# Reshaping a nanobody interface on a bacterial HPt domain

The binder covers a largely helical surface on an HPt domain-containing protein from a Leptospiraceae bacterium, where hydrophobic side chains lie among polar and acidic ones. It is a 124-residue nanobody that engages this surface through its three CDR loops. All structures and effects on binding described here are computed, and none has been measured.

Target sequence: MQPDEPLNYSAITELADGDVAFLKEFIESMQTTLTDFDRDFRMHLLERNTEKLRAMVHNMKPTLEGFGMHSLTEHIRTARELAHAAHCDERQLRSSADDVRRAIAELKGYLRVKADGLP

Starting nanobody: QVKLEESGGGSVQTGGSLRLTCAASGRVRILRAMGWFRQAPGKEREFVSGISLLSGTKGYADSVKGRFTISRDNAKNTVDLQMNSLKPEDTAIYYCAAALLPFSMSREENWHYWGQGTQVTVSS

Folding the sequences together gives this model.
Amino acid sequence: MQPDEPLNYSAITELADGDVAFLKEFIESMQTTLTDFDRDFRMHLLERNTEKLRAMVHNMKPTLEGFGMHSLTEHIRTARELAHAAHCDERQLRSSADDVRRAIAELKGYLRVKADGLP
Amino acid sequence: QVKLEESGGGSVQTGGSLRLTCAASGRVRILRAMGWFRQAPGKEREFVSGISLLSGTKGYADSVKGRFTISRDNAKNTVDLQMNSLKPEDTAIYYCAAALLPFSMSREENWHYWGQGTQVTVSS
């Protein structure tokens, strides 16, 4: 039984089409993107800025879906539902932001291992 | 393996309009965002506008909001920047840029391919 992959790595390698330099560049770009998304998502989430949350998730959605980032996608959905609630416990909101951060850390760690294995 | 070519630059008077076009060629299927940066003499290059090629999400620098409009044509792999109500402060070399991911558009380091630049000059 294979463990679940936190993203669809074959989608990335298919995009690279055997170009190792491109693959390295893409992985680095993804690392930066995930770091920036985590920072901005947490900021807007804790401010309960639902308009900014909607916009940034809309922009990120093709990336989340295209590379199979299902765990992160689910945590984002859960966090946004809390931010839209008429009454929302700040502790729960912080906990959901932490869940998003952990999902991102898992993705970044996975990608780092893949990049370290490249020639 | 992506080439970006700008066109449409030139000189206009204050209050005038210009339309810049950037055409992407080569391995365009990898691109997820295109946009424009500009660099005035003696200043750092700054973000002007960008567009996500899949979602259509647009971004603008505060200094150009309401005056500039970005649009895309995915069939032609082009992006246009319509610049209206131009001011002398808009004088700069405008660079087309393209990115592998469409997030954090204002950060120059997230843009992976760059055009040669086209001069826009706005006279008083």
């Amino acid at each position: 039984m294979q463990p679940d992959e936190p993203l669809n790595y074959s989608a990335i390698t298919e995009l690279a089409d055997g170009d190792v330099a491109f693959l390295k560049e893409f992985i680095e770009s993804m690392q930066t993107t995930l770091t920036d998304f985590d920072r901005d998502f947490r900021m807007h989430l804790l401010e309960r800025n639902t308009e900014k949350l909607r916009a940034m998730v809309h922009n990120m959605k093709p990336t989340l879906e295209g590379f199979g980032m299902h765990s992160l996608t689910e945590h984002i959905r859960t966090a946004r539902e809390l931010a839209h609630a008429a009454h929302c416990d700040e502790r729960q909101l912080r906990s959901s932001a932490d869940d998003v951060r952990r999902a991102i850390a898992e993705l970044k760690g996975y990608l780092r291992v893949k990049a370290d294995g490249l020639p | 393996q992506v080439k970006l070519e700008e066109s449409g630059g030139g000189s206009v008077q204050t209050g005038g309009s210009l339309r810049l076009t950037c055409a992407a060629s080569g391995r365009v299927r990898i691109l997820r965002a295109m946009g424009w940066f500009r660099q005035a003499p003696g200043k750092e290059r700054e973000f002007v506008s960008g567009i996500s090629l899949l979602s259509g999400t647009k971004g603008y620098a505060d200094s150009v909001k309401g005056r500039f409009t970005i649009s895309r044509d995915n069939a032609k792999n082009t992006v246009d920047l319509q610049m209206n109500s131009l001011k002398p402060e808009d004088t700069a070399i405008y660079y087309c840029a393209a990115a592998l991911l469409p997030f954090s558009m204002s950060r120059e380091e997230n843009w992976h391919y760059w055009g040669q630049g086209t001069q826009v000059t706005v006279s008083s």

Numbering is sequential along each chain and follows no antibody scheme. Every edit is to the binder, and each variant is made from and compared with the baseline, the best design so far.

## 1. Positions 27, 55, 101 and 103

The first variant has serine in place of both Arg27 and Leu101, and tyrosine in place of both Ser55 and Phe103. Arg27 binds the target's backbone at Leu15 and Ala16 and pairs with its Asp19, while Ser55 hydrogen-bonds to target Asn59. Leu101 and Phe103, in CDR3, cover a patch including target Phe26, Met30, Phe37 and Met56.

By the model's reckoning, this variant is a far weaker binder. It has no reliable placement, so the cause is uncertain, though serine is probably too small and polar to replace leucine.

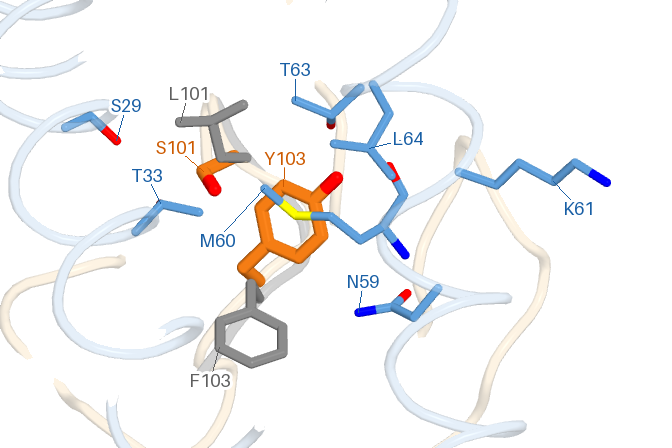
Tyr103 and Ser101, laid onto the earlier design's pose near target Ser29, Thr33 and Met60, with old side chains gray, new ones orange and target residues blue. Throughout, dashed lines are the polar contacts of just the one model drawn; the text counts only contacts that most of the models share.

## 2. Positions 109 and 110

In CDR3, serine stands in place of Glu109, which has no lasting contact, and glutamine in place of Asn110, which grazes target Thr32 and Asp36.

The modelled interface is more stable, and both edits enter the baseline. Each new residue hydrogen-bonds to target Asp36, and removing a negative charge near that acid may also help. Elsewhere, binder Arg32 reaches target Pro62 and Thr63, while CDR2 loses its contacts with target Asn59.

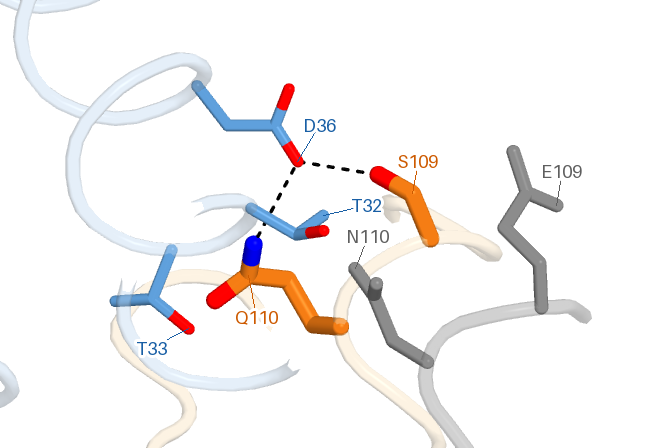
Gln110 and Ser109 with target Thr32, Thr33 and Asp36.

## 3. Positions 30 and 112

This variant carries serine in place of CDR1's Ile30, which rests on target Phe22, and arginine in place of CDR3's His112, which lies against target Glu25.

Predicted binding is greatly enhanced, and both edits are carried forward. Both contacts persist, and Arg112 adds a salt bridge to target Glu28. A long cation plausibly suits this acidic stretch, although the serine may share the credit.

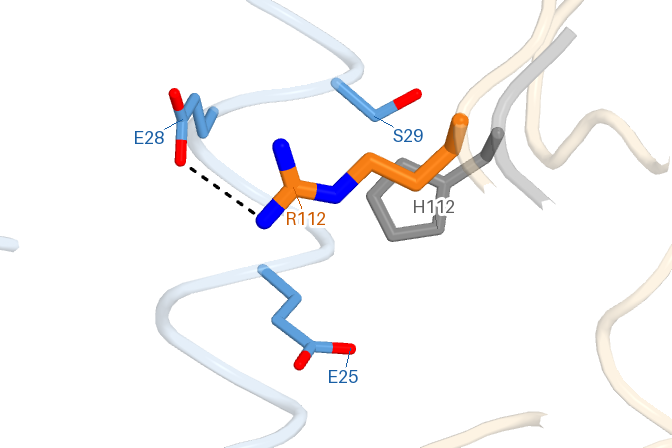
Arg112 with target Glu25, Glu28 and Ser29.

## 4. Positions 54, 100, 101 and 113

The edits are isoleucine in place of both Leu54 and Leu101, valine in place of Leu100, and aspartate in place of Tyr113. Leu54 touches target Pro62, the CDR3 leucines flank target Phe26, and Tyr113 hydrogen-bonds to target Glu25.

This binder is expected to hold the target far less well than the baseline, and no dependable complex emerges. Branching near the backbone may spoil the leucines' fit, and aspartate may repel the target's glutamate.

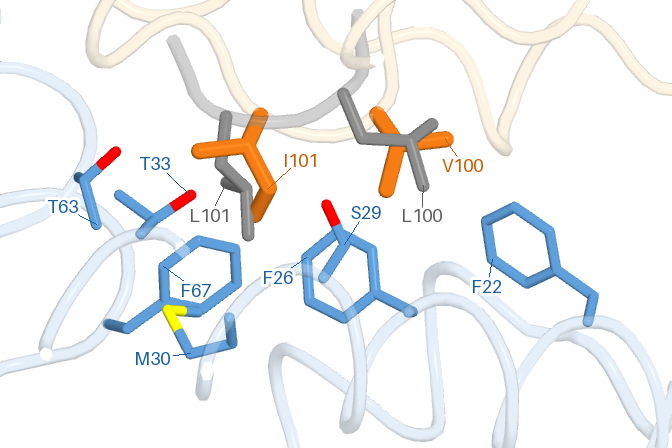
Ile101 and Val100 with target Phe22, Phe26 and Met30.

## 5. Positions 27, 32, 101 and 112

Lysine appears in place of both Arg27 and Arg112, histidine in place of Arg32, and phenylalanine in place of Leu101. The arginines at 27, 112 and 32 bond to target Asp19, Glu28 and Thr63 respectively, and the leucine packs against target Phe26 and Met30.

These edits sharply lower the predicted affinity. Phe101 reaches target Phe67, but all three of those polar links disappear. The replacements may lack arginine's reach and its capacity for multiple hydrogen bonds.

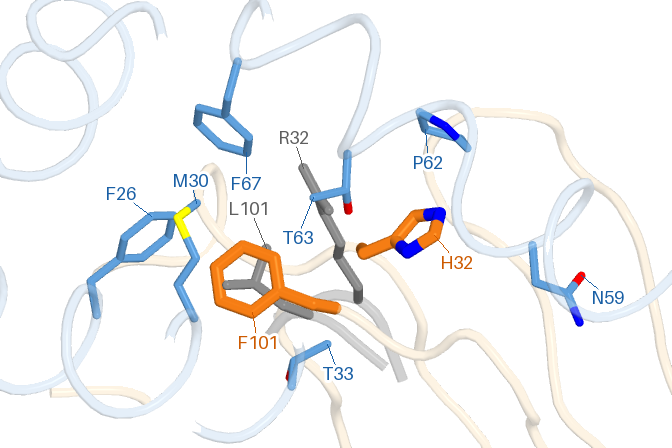
Phe101 and His32 with target Phe26, Pro62, Thr63 and Phe67.

## 6. Positions 102 and 103

Here arginine is put in place of Pro102, which only brushes target Asn59, and tyrosine in place of Phe103, which nestles among target Thr33, Phe37, Met56 and Met60.

In the model, binding appears much diminished. Tyr103 hydrogen-bonds to target Asp40 but leaves target Thr33, as does the backbone of binder Leu101. Arg102 gains nothing, and losing proline's rigidity may unsettle the loop.

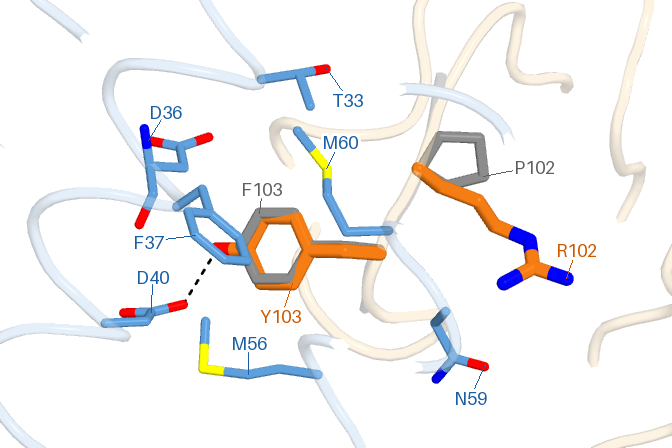
Tyr103 and Arg102 with target Thr33, Phe37, Asp40 and Asn59.

## 7. Positions 101 and 107

Valine is used in place of both Leu101, on the target's Phe26 patch, and Arg107, which pairs with target Asp40 but lies near the like charge of target Arg39.

The model rates this variant a weaker binder. Val101 keeps the leucine's partners, whereas Val107 touches target Asp36 without a salt bridge. The lost charge pairing is a likely cause, though the smaller residue at 101 may contribute.

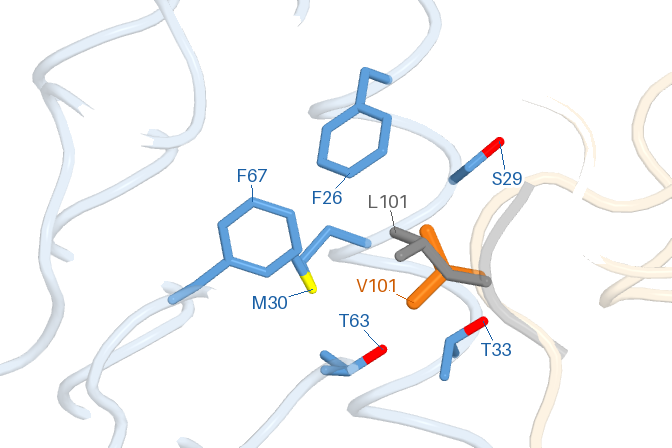
Val101 with target Phe26, Met30 and Thr33.

## 8. Positions 32, 54, 103 and 107

This variant has lysine in place of Arg32, threonine in place of Leu54, tyrosine in place of Phe103 and serine in place of Arg107. The first two original residues touch target Pro62, and the others meet target Asp36 and Asp40.

The computed interface is less stable. Tyr103 hydrogen-bonds to target Asp40, but Lys32 and Thr54 lose steady contact and Ser107 scarcely reaches the target. These losses probably outweigh the gain.

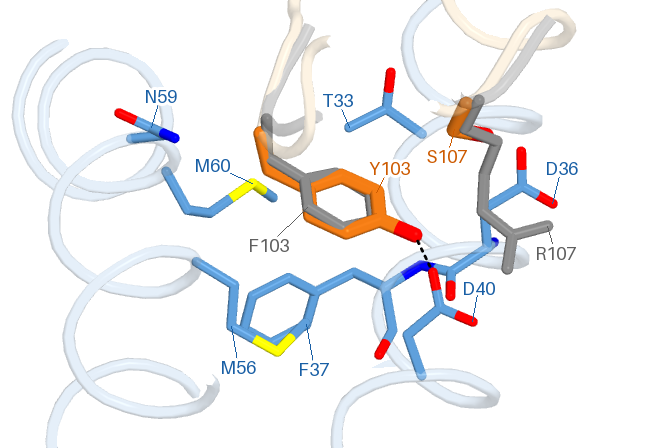
Tyr103 and Ser107 with target Asp36, Phe37 and Asp40.

## 9. Positions 28, 33, 102 and 103

Threonine in place of Val28 and methionine in place of Ala33 alter CDR1 residues with no steady target contact. They accompany arginine in place of Pro102, beside target Asn59, and tyrosine in place of Phe103, against target Phe37 and Met56.

Binding is predicted to be enhanced, and all four edits join the baseline. Arg102 now hydrogen-bonds to target Asn59, Tyr103 reaches target Asp40 while retaining target Thr33, and Arg107 adds a salt bridge to target Asp36. Only the CDR1 edits distinguish this from variant 6. Neither touches the target, so one or both may act by shaping the loops.

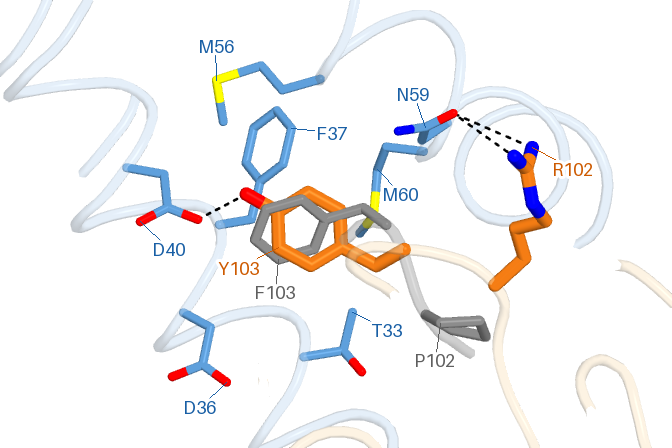
Tyr103 and Arg102 with target Thr33, Asp40, Met56 and Asn59.

## 10. Positions 100 and 103

Phenylalanine comes in place of Leu100, which contacts target Phe22, Phe26 and Ser29, and valine in place of Tyr103, which spans target Phe37, Met56 and Met60.

The resulting binder is expected to stick far less well, and its position is unresolved. Valine is probably too small for the tyrosine's site, while phenylalanine may crowd the leucine's.

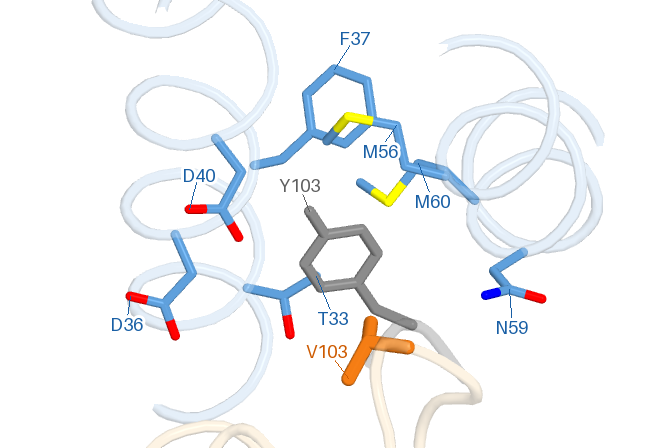
Val103 with target Phe37, Met56 and Met60.

## 11. Positions 103 and 113

The edits are methionine in place of Tyr103 and phenylalanine in place of Tyr113. These tyrosines hydrogen-bond to target Asp40 and Glu25 respectively.

Introducing them lowers the computed affinity considerably. Both bonds vanish, Met103 misses target Met56 and Met60, and Phe113 hardly meets the target. Hydrophobicity alone seems insufficient at one or both sites.

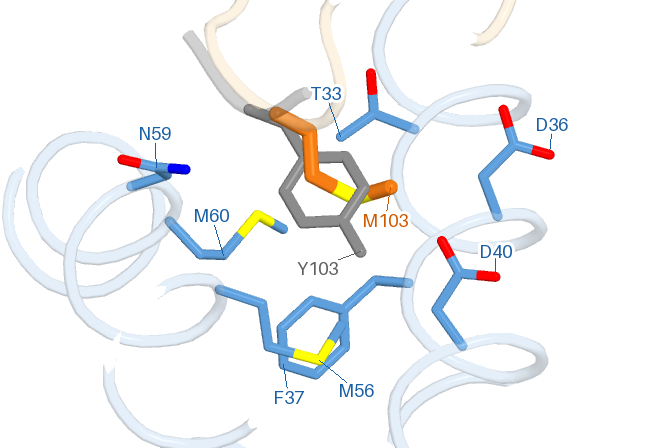
Met103 with target Phe37, Asp40, Met56 and Met60.

## 12. Positions 100 and 101

Phenylalanine stands in place of both Leu100 and Leu101, which share target Phe26 and Ser29.

Modelled binding appears greatly diminished. The rings keep the leucines' partners and add target Glu25 and Thr63, while binder Arg107 loses its salt bridge to target Asp36. Contacts explain little here, although extra bulk may strain the loop.

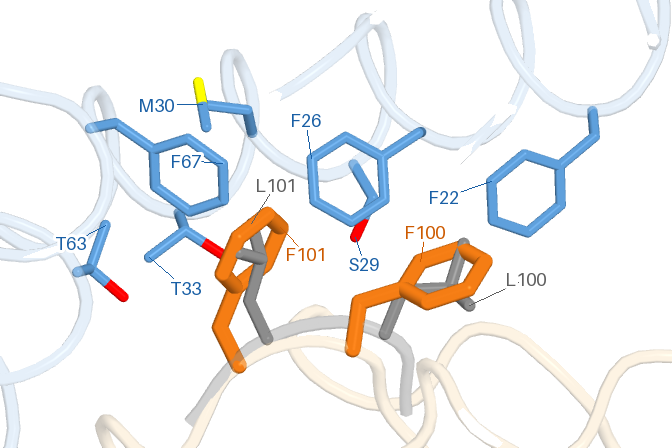
Phe101 and Phe100 with target Phe22, Phe26 and Met30.

## 13. Positions 30, 100, 107 and 112

This variant places asparagine in place of Ser30, arginine in place of Leu100, glutamine in place of Arg107 and tyrosine in place of Arg112. The serine and leucine touch target Phe22. Arg107 pairs with target Asp36 and Asp40, and Arg112 now only packs against target Glu25.

By the model's estimate it is a much weaker binder, with no trustworthy docking. Putting charge against aromatic rings while removing it near acids is a plausible cause.

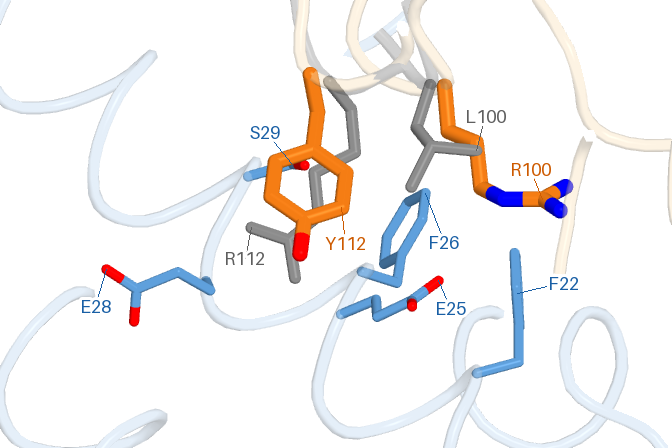
Arg100 and Tyr112, laid onto the earlier design's pose near target Phe22, Glu25 and Phe26.

## 14. Positions 102 and 112

Valine is introduced in place of Arg102, which hydrogen-bonds to target Asn59, and aspartate in place of Arg112, next to target Glu25.

The interface is predicted to be less stable. Val102 merely skims the target. Asp112 hydrogen-bonds to target Ser29, but this probably cannot offset the lost bond at 102 and a negative charge near the target's glutamates.

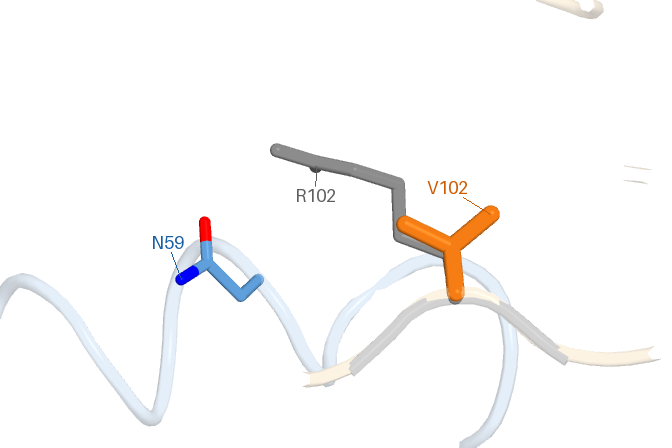
Val102 with target Asn59.

## 15. Positions 103 and 113

The edits are arginine in place of Tyr103, which lies on target Phe37 and bonds to target Asp40, and lysine in place of Tyr113, which meets target Glu25.

Predicted binding is severely reduced, and no credible arrangement is found. Nearby acids evidently do not guarantee that cations will fit, perhaps because ring packing matters too.

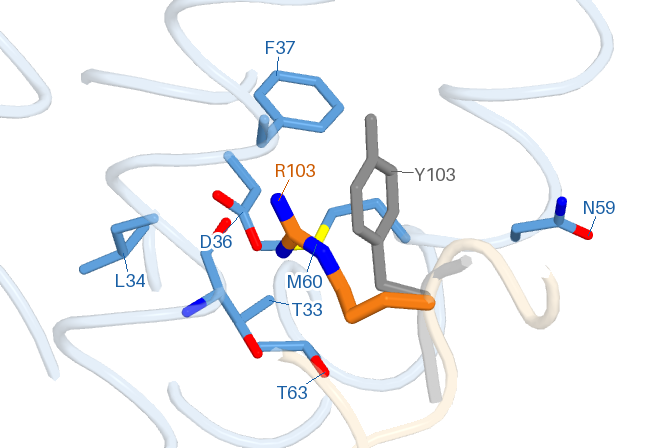
Arg103, laid onto the earlier design's pose near target Asp36, Phe37 and Met60.

## 16. Positions 109 and 110

Asparagine appears in place of Ser109 and tyrosine in place of Gln110. Both original residues hydrogen-bond to target Asp36, and the glutamine also to target Thr33.

This binder is expected to adhere far worse than the baseline, and the model cannot place it with confidence. Larger side chains may disrupt the compact hydrogen-bond network.

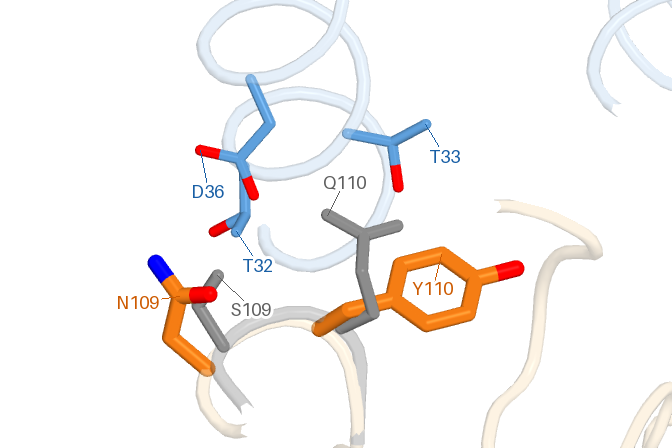
Tyr110 and Asn109 with target Thr32, Thr33 and Asp36.

## 17. Positions 27 and 103

Leucine is put in place of Arg27, which binds the target backbone at Leu15 and Ala16, and valine in place of Tyr103, seated against target Phe37, Met56 and Met60.

The edits markedly lower the modelled affinity. Leu27 touches only target Phe22, and Val103 just grazes target Thr33. Binder Arg29 takes up the backbone bond to target Leu15, apparently too little to compensate.

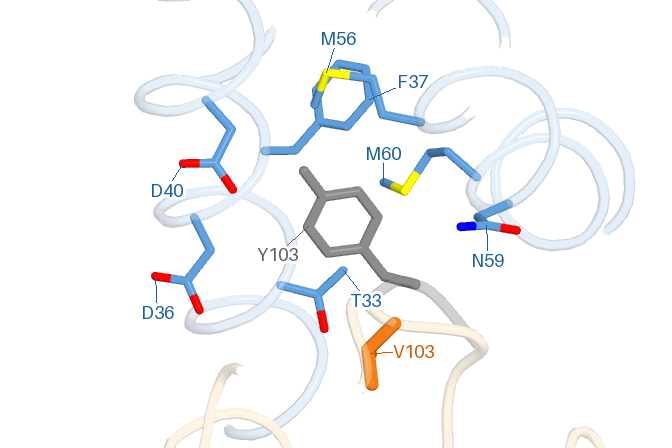
Val103 with target Thr33, Phe37, Met56 and Met60.

## What the target asks of a binder

The best design is variant 9, which includes the edits of variants 2 and 3. It has a confidently modelled interface and is predicted to bind far better than the starting nanobody.

Final nanobody: QVKLEESGGGSVQTGGSLRLTCAASGRTRSLRMMGWFRQAPGKEREFVSGISLLSGTKGYADSVKGRFTISRDNAKNTVDLQMNSLKPEDTAIYYCAAALLRYSMSRESQWRYWGQGTQVTVSS

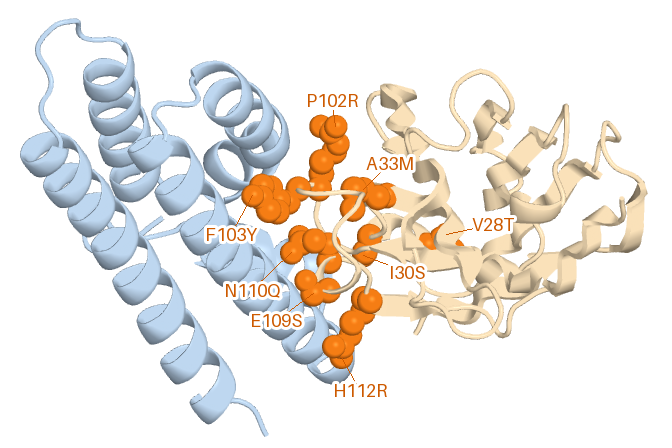
The whole final complex, with the target pale blue, the binder pale orange and side chains that differ from the start as orange spheres.

Because edits always came in groups, preferences at single positions remain inferences. The predictions favor a hydrophobic CDR3 centre, with leucines at binder positions 100 and 101 over target Phe22, Phe26 and Met30, and an aromatic ring at 103 against target Phe37, Met56 and Met60. Tyrosine at 103 and arginine at 102 are favored together only alongside the CDR1 edits to Thr28 and Met33.

Around this centre, the predictions favor hydrogen-bond donors and positive charge. Binder Arg107, Ser109 and Gln110 serve the target's Asp36 and Asp40 region, Arg112 and Tyr113 meet its Glu25, and Arg27 holds its backbone at Leu15 and Ala16. They argue against resizing the leucines, removing the ring at 103, giving up these arginines, or placing acidic side chains beside the target's own.